User: The target is an archaeal PRC-barrel domain-containing protein.

Target sequence: MSAVNPTVFHMLERLVGKRVLAVINRDFGYEGLLAVVSHEPPGVWLTESEAVILRSTVVSPIPQIVNREPKGDIFLHLDAIQRLESVSEGKPSARR

Starting minibinder: NHFRMNLPIAFAALSPEARRRVFRILRRLYRALQALPSGPKRLRVRFNDRGEMVVRLEVENPTPEILELARELERIERAAR

Folding the sequences together gives this model.
């Protein structure tokens, strides 16, 4: 089992209570409130979550959310997450 | 003064309402701990093979809010037995 860098856990813990976008791949992700950071298995629990479809093009390479589906409470293993970013107030994001 | 708690909660057995309360309490604990002077790791959550959420809290000189949140979490654990 590979160990997750402790700095990653510290960064995730600072995001608890904020809405985040967890990108799974170029086309897909989950947006929701980060409720819990799990150390074993390493992952995050999101609440009030939505599955989101992402689109980008050659002309508009920054991915945009084009569809949303409510999913409620969901657990995401860190190894499934390509990147995770804040979308809540006080941070620059596509959702402010 | 050192406070320590290691609480296995039958998370899979919680009602949706109790689960939401656990998440709210944990969110408030994260925030309350961030307001204290820095330290390495003060709140850790793990999920074991039995589906239990194991909450480990260690904190020096806890505030009354932290102690109250810990007591709320213990009450949820007792009710889930």
């Amino acid at each position: 089992m590979s160990a997750v860098n402790p700095t990653v856990f510290h960064m995730l813990e600072r995001l608890v209570g904020k809405r985040v976008l967890a990108v799974i791949n170029r086309d897909f992700g989950y947006e929701g409130l980060l409720a819990v950071v799990s150390h074993e298995p390493p992952g995050v629990w999101l609440t009030e979550s939505e599955a989101v479809i992402l689109r980008s093009t050659v002309v508009s390479p920054i991915p945009q959310i084009v569809n949303r589906e409510p999913k409620g409470d969901i657990f995401l293993h860190l190894d499934a997450i390509q990147r995770l970013e804040s979308v809540s107030e006080g941070k620059p994001s596509a959702r402010r | 003064n050192h406070f320590r708690m290691n609480l296995p909660i039958a998370f899979a057995a919680l009602s949706p309402e109790a689960r939401r309360r656990v998440f709210r309490i944990l969110r408030r604990l994260y925030r309350a701990l961030q307001a204290l002077p820095s330290g390495p790791k003060r709140l850790r959550v793990r999920f074991n093979d039995r589906g239990e959420m194991v909450v480990r809290l260690e904190v020096e000189n806890p505030t009354p809010e932290i102690l109250e949140l810990a007591r709320e979490l213990e009450r949820i654990e007792r009710a889930a037995r």

Expert: Every structure and effect here comes from comparing computed predictions, and none is measured.

User: Is this binder improved by V45->T?

Expert: It appears not; predicted binding worsens. The binder's V45, on its second strand, rests against the target's V36 and forms a backbone hydrogen bond with target H39. With threonine, the complex cannot be modelled reliably. The two side chains are similar in shape, so the likely problem is a hydroxyl in a nonpolar contact. The starting design remains the baseline.

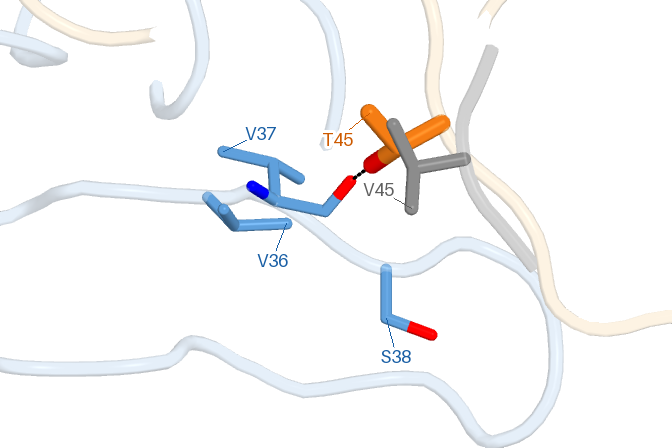
V45->T beside target V36, V37 and S38, with the old side chain gray, the new one orange and target residues blue. Here and below, any dashes link polar atoms that lie close in one sampled model; the text follows the consensus of the predictions, so the two can differ.

User: Does Y30->N with F47->V weaken the interaction?

Expert: Yes, the predicted interaction is much weaker. Y30, on the binder's first helix, lies against target E13 and V16. F47, on the second strand, touches target S38 and bonds backbone to backbone with E40. The variant has no dependable pose. Losing two aromatic rings probably removes useful packing, though their shares cannot be separated.

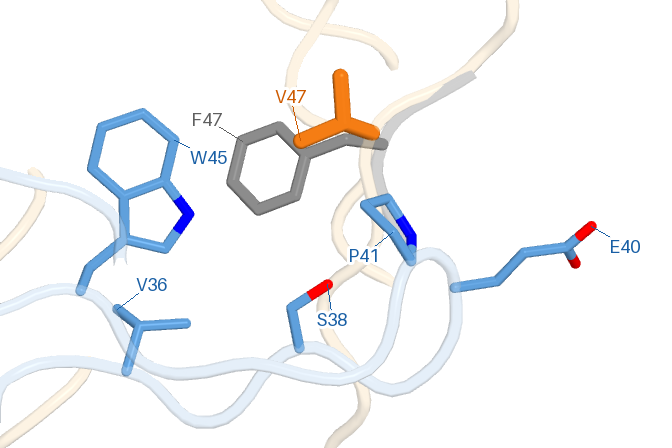
F47->V near target V36, S38, E40, P41 and W45.

User: Hypothetically, would R19->Q with R27->N make binding worse or better?

Expert: Worse, by prediction. Both arginines sit on the binder's first helix, where R19 grazes target D73 and R27 leans on V16 and G17. Once they are replaced, the binder's placement is uncertain. Shorter, neutral side chains may lose both reach and attraction to the acidic D73.

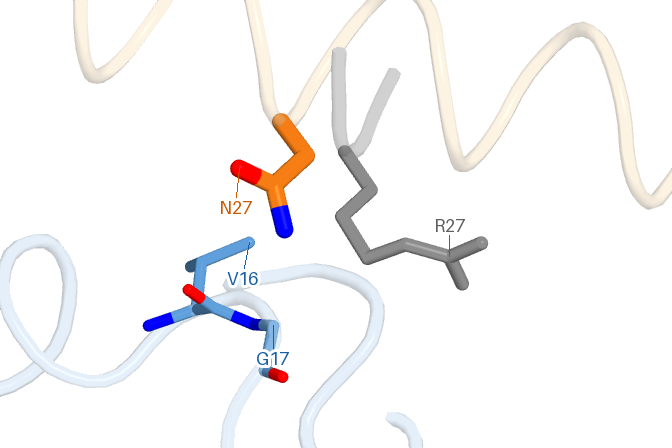
R27->N beside target V16 and G17.

User: Do F23->K and R44->K together improve the binder?

Expert: It appears not; modelled binding worsens. The binder's helical F23 covers target A35, V36, W45 and T47, while R44, on the second strand, lies against target H39. No reliable complex emerges. A charge on that largely nonpolar patch could be costly, as could losing arginine's flat tip beside H39.

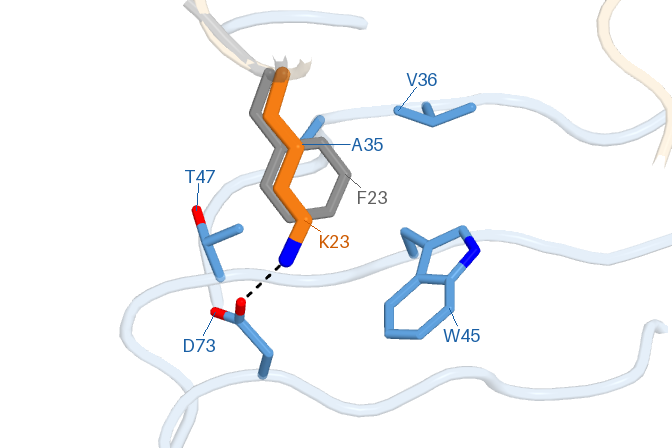
F23->K near target A35, V36, W45, T47 and D73.

User: Does F11->E with Y30->F weaken the interaction?

Expert: Yes, it is predicted to. F11, in a binder loop, rests on target W45, and glutamate is a poor chemical partner for that ring. The other swap removes the hydroxyl from the binder residue facing target E13 and V16. The resulting pose is unreliable, and either change could be responsible.

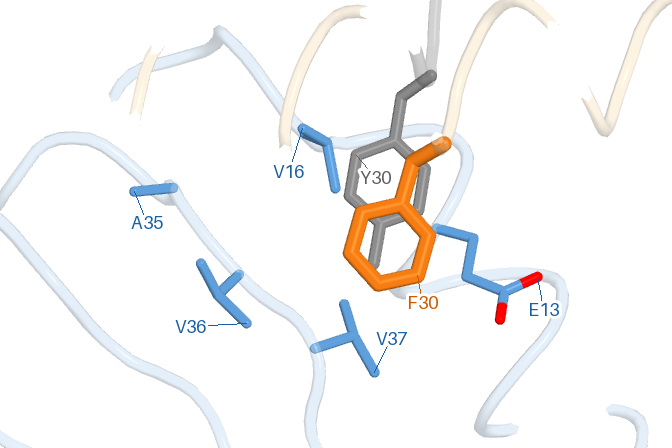
Y30->F near target E13, V16, A35, V36 and V37.

User: Would Q34->E with K41->Y make binding worse or better?

Expert: Neither; predicted binding is about the same. The binder's helical Q34 hydrogen-bonds to the backbone of target E13, whereas glutamate only brushes R14. Binder position 41, on the second strand, makes no lasting contact as lysine or tyrosine. The binder's F47 also picks up target V36. The hydrogen bond may be dispensable, or its loss offset. Neither swap is kept.

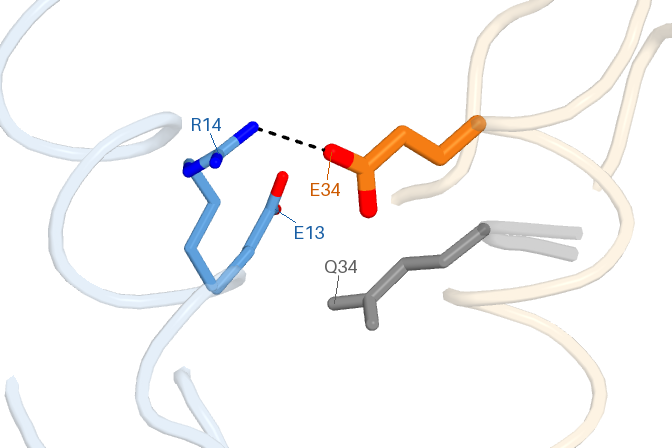
Q34->E beside target E13 and R14.

User: Is the binder improved by R44->E with R46->Y?

Expert: It appears not; computed binding worsens. On the binder's second strand, R44 contacts target H39, and R46 both lies against and forms a salt bridge with E40. The variant cannot be placed with confidence. Tyrosine cannot make that bridge, and the new glutamate may be repelled by the acidic E40.

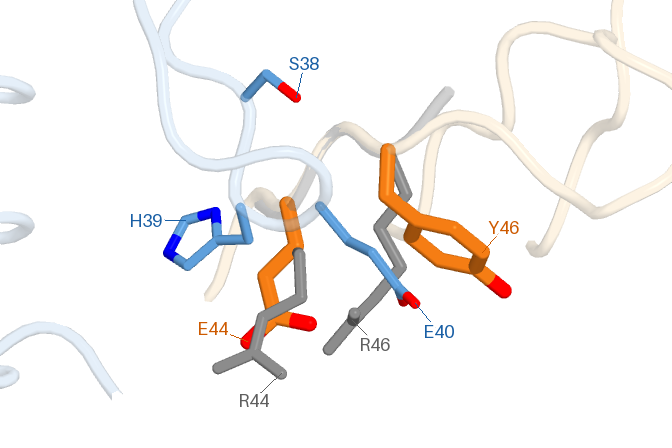
R46->Y and R44->E, laid onto the earlier design's pose, near target S38, H39 and E40.

User: Does F47->L alone weaken the interaction?

Expert: Yes, it weakens the predicted interaction. The binder's F47 sits against target S38 and shares a backbone bond with E40, but leucine leaves the pose in doubt. Leucine is also hydrophobic and has the same backbone groups, which suggests that the ring's size or flatness matters.

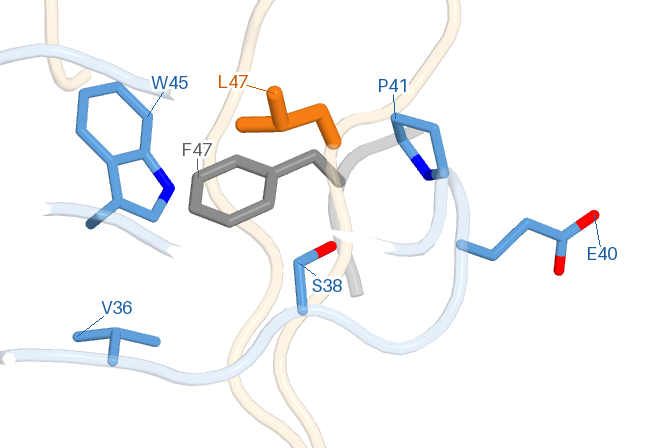
F47->L near target V36, S38, E40, P41 and W45.

User: Hypothetically, would combining R44->E with F47->L be worse or better?

Expert: Worse than the baseline, in the prediction. These swaps alter the binder strand where it meets target H39, S38 and E40, and no trustworthy pose results. F47->L is already unfavorable alone, so this says little about the glutamate.

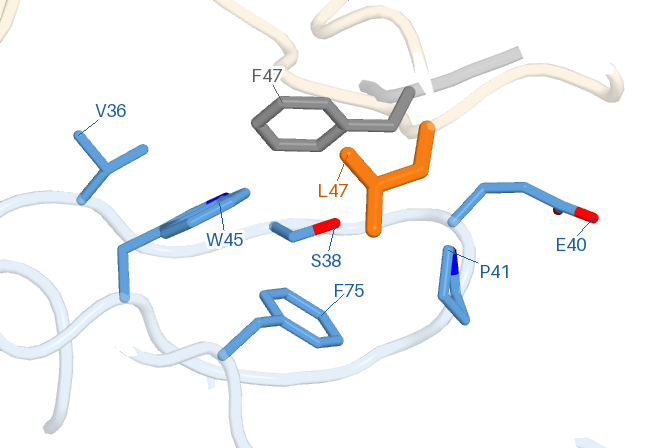
F47->L near target V36, S38, E40, P41, W45 and F75.

User: Is the binder improved by Y30->F with P40->R?

Expert: It appears not; predicted binding falls. The binder's Y30 contacts target E13 and V16, while its loop residue P40 has no consistent partner. The variant's placement is unclear. Both variants containing Y30->F fare worse, hinting that the hydroxyl helps, but replacing proline could also loosen the loop.

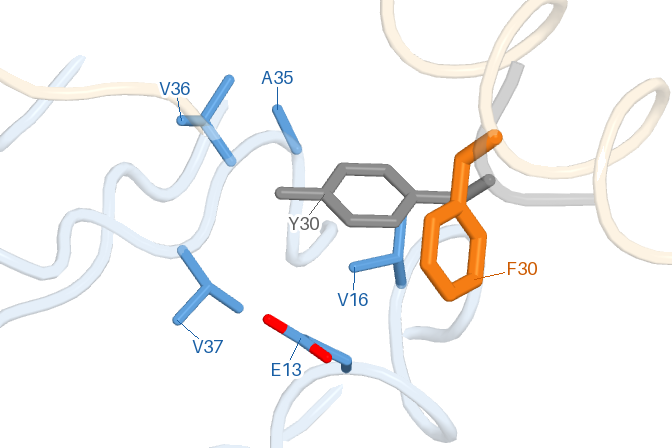
Y30->F near target E13, V16, A35, V36 and V37.

User: Does Y30->R weaken the interaction?

Expert: Yes, the modelled interaction weakens. Arginine could in principle pair with target E13, yet no reliable pose appears. Tyrosine's rigid ring probably fits against E13 and V16 better than a flexible, charged chain.

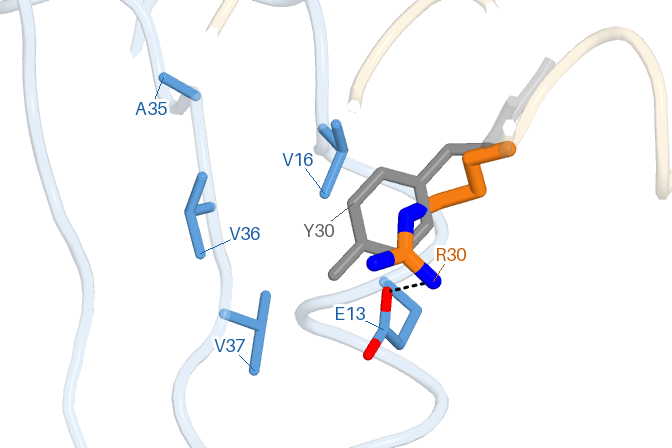
Y30->R near target E13, V16, A35, V36 and V37.

User: Would F23->V with Q34->Y make binding worse or better?

Expert: Far better, by prediction. Both swaps are on the binder's first helix. Of the target residues that F23 covers, A35, V36, W45 and T47, valine keeps only A35. Y34 gives up glutamine's bond to the target E13 backbone and has no stable contact here.

The pose shifts, however. The binder's F11 gains target V36 and its A12 reaches W45, although its R27 comes near the like-charged target K18. The smaller valine may let the loop settle closer, but neither swap is tested alone. This variant becomes the baseline.

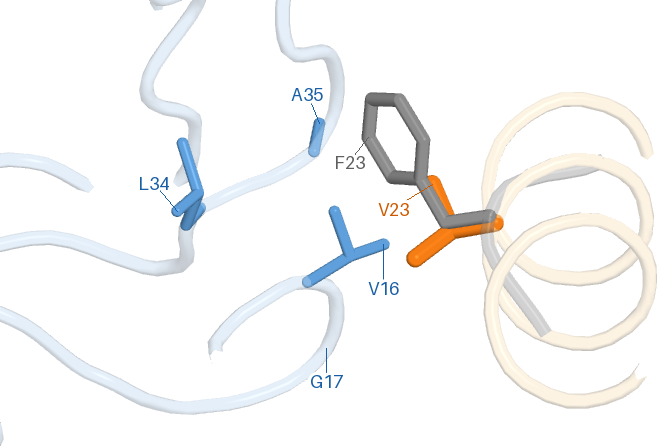
F23->V, with the old binder laid onto the new pose, near target V16, G17, L34 and A35.

User: Is this new baseline improved by Y30->N with V45->T?

Expert: It appears not; predicted binding is far worse. Polar side chains replace the binder's ring against target E13 and V16 and its valine against V36, and the complex becomes uncertain. This fits the earlier results at both positions, suggesting that the shifted pose still relies on this packing.

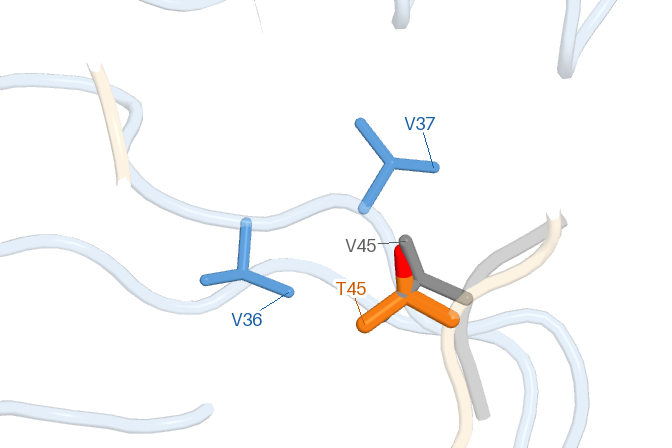
V45->T beside target V36 and V37.

User: Does R44->S weaken the interaction?

Expert: Yes, greatly, according to the prediction. The binder's R44 lies along target H39, and with serine there is no dependable pose. As a lone swap, it shows that this position matters to the outcome. Serine probably lacks arginine's reach and its flat, charged end.

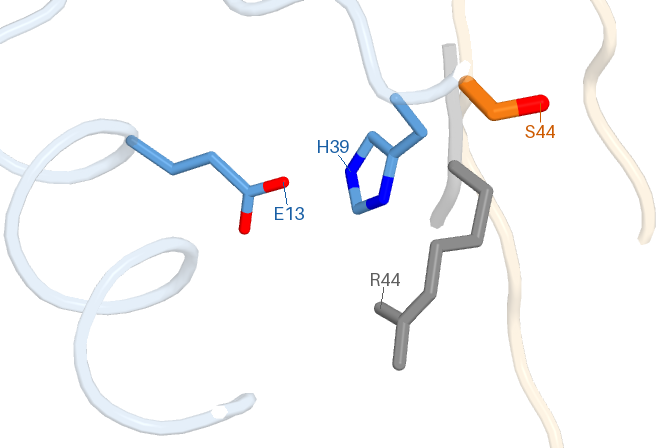
R44->S near target E13 and H39.

User: Hypothetically, would R19->K make binding worse or better?

Expert: Much better, as modelled. In the current baseline, the binder's R19 forms a salt bridge with target D73, and lysine forms one too. The contacts therefore do not explain the gain, though lysine's smaller tip might fit more easily. The swap joins F23->V and Q34->Y in the baseline.

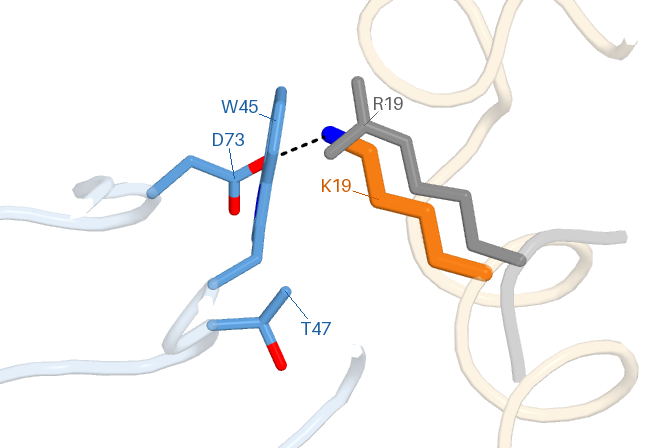
R19->K near target W45, T47 and D73.

User: Is the binder improved by F11->V with R44->M?

Expert: It appears not; predicted binding drops sharply. The binder's F11 now spans target A35, V36, W45 and T47. Valine retains only W45, and the binder's A12 loses its own contact with that residue. Methionine still touches target H39 but lacks arginine's charge. The reduced loop packing is a plausible cause, although R44->M may contribute.

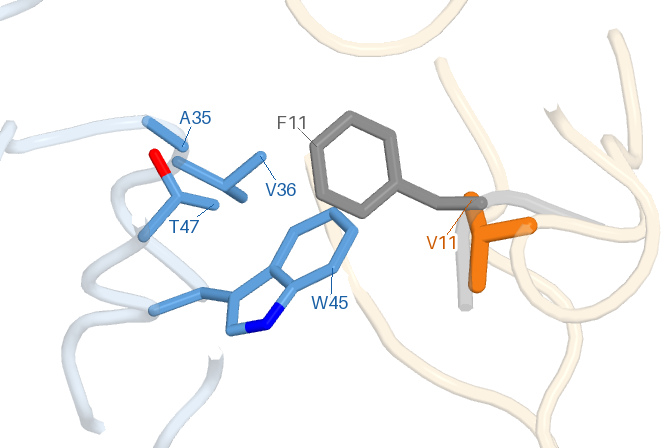
F11->V near target A35, V36, W45 and T47.

User: Which design comes out best overall?

Expert: The one carrying R19->K, F23->V and Q34->Y, which has a confidently modelled interface and is predicted to bind far better than the start.

Final sequence: NHFRMNLPIAFAALSPEAKRRVVRILRRLYRALYALPSGPKRLRVRFNDRGEMVVRLEVENPTPEILELARELERIERAAR

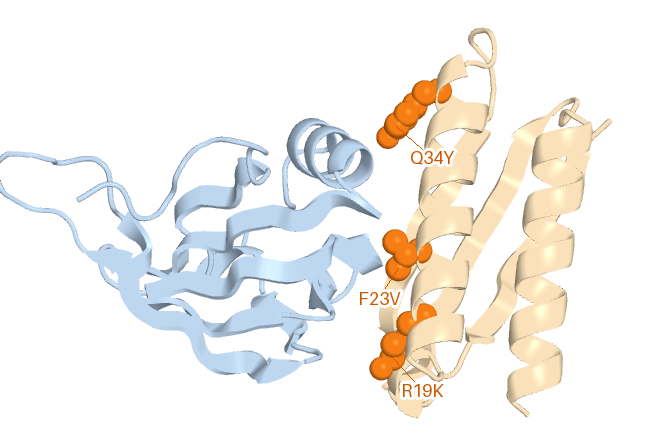
The whole final complex, with the target pale blue, the binder pale orange and side chains that differ from the start as orange spheres.

User: What does this target want from a binder?

Expert: The predictions favor a binder strand that bonds to the backbone of target H39 and E40, supported by close-fitting side chains. On that strand, they favor R44 against target H39, a nonpolar V45 against V36, and an aromatic F47, which in the final design reaches V36, S38, W45 and F75. The binder's R46 lies against target E40, and its M53 adds packing on V36.

The target's patch of A35, V36, W45 and T47 appears to suit a large ring at binder position 11, with A12 beside it and a small nonpolar residue at 23, though the evidence comes from paired swaps.

On the binder's helix, the predictions favor Y30 against target E13 and V16, and lysine over arginine at 19, opposite D73. In the final model, binder R20 also forms a salt bridge with target E48, R27 rests on V16 and K18, and Y34 hydrogen-bonds to E13, but their separate contributions are unknown.

The clearest things to avoid, each predicted to hurt on its own, are arginine at binder position 30, serine at 44, threonine at 45 and leucine at 47. Paired swaps also argue, less firmly, against placing a charge at 11 or 23 or shrinking the ring at 11.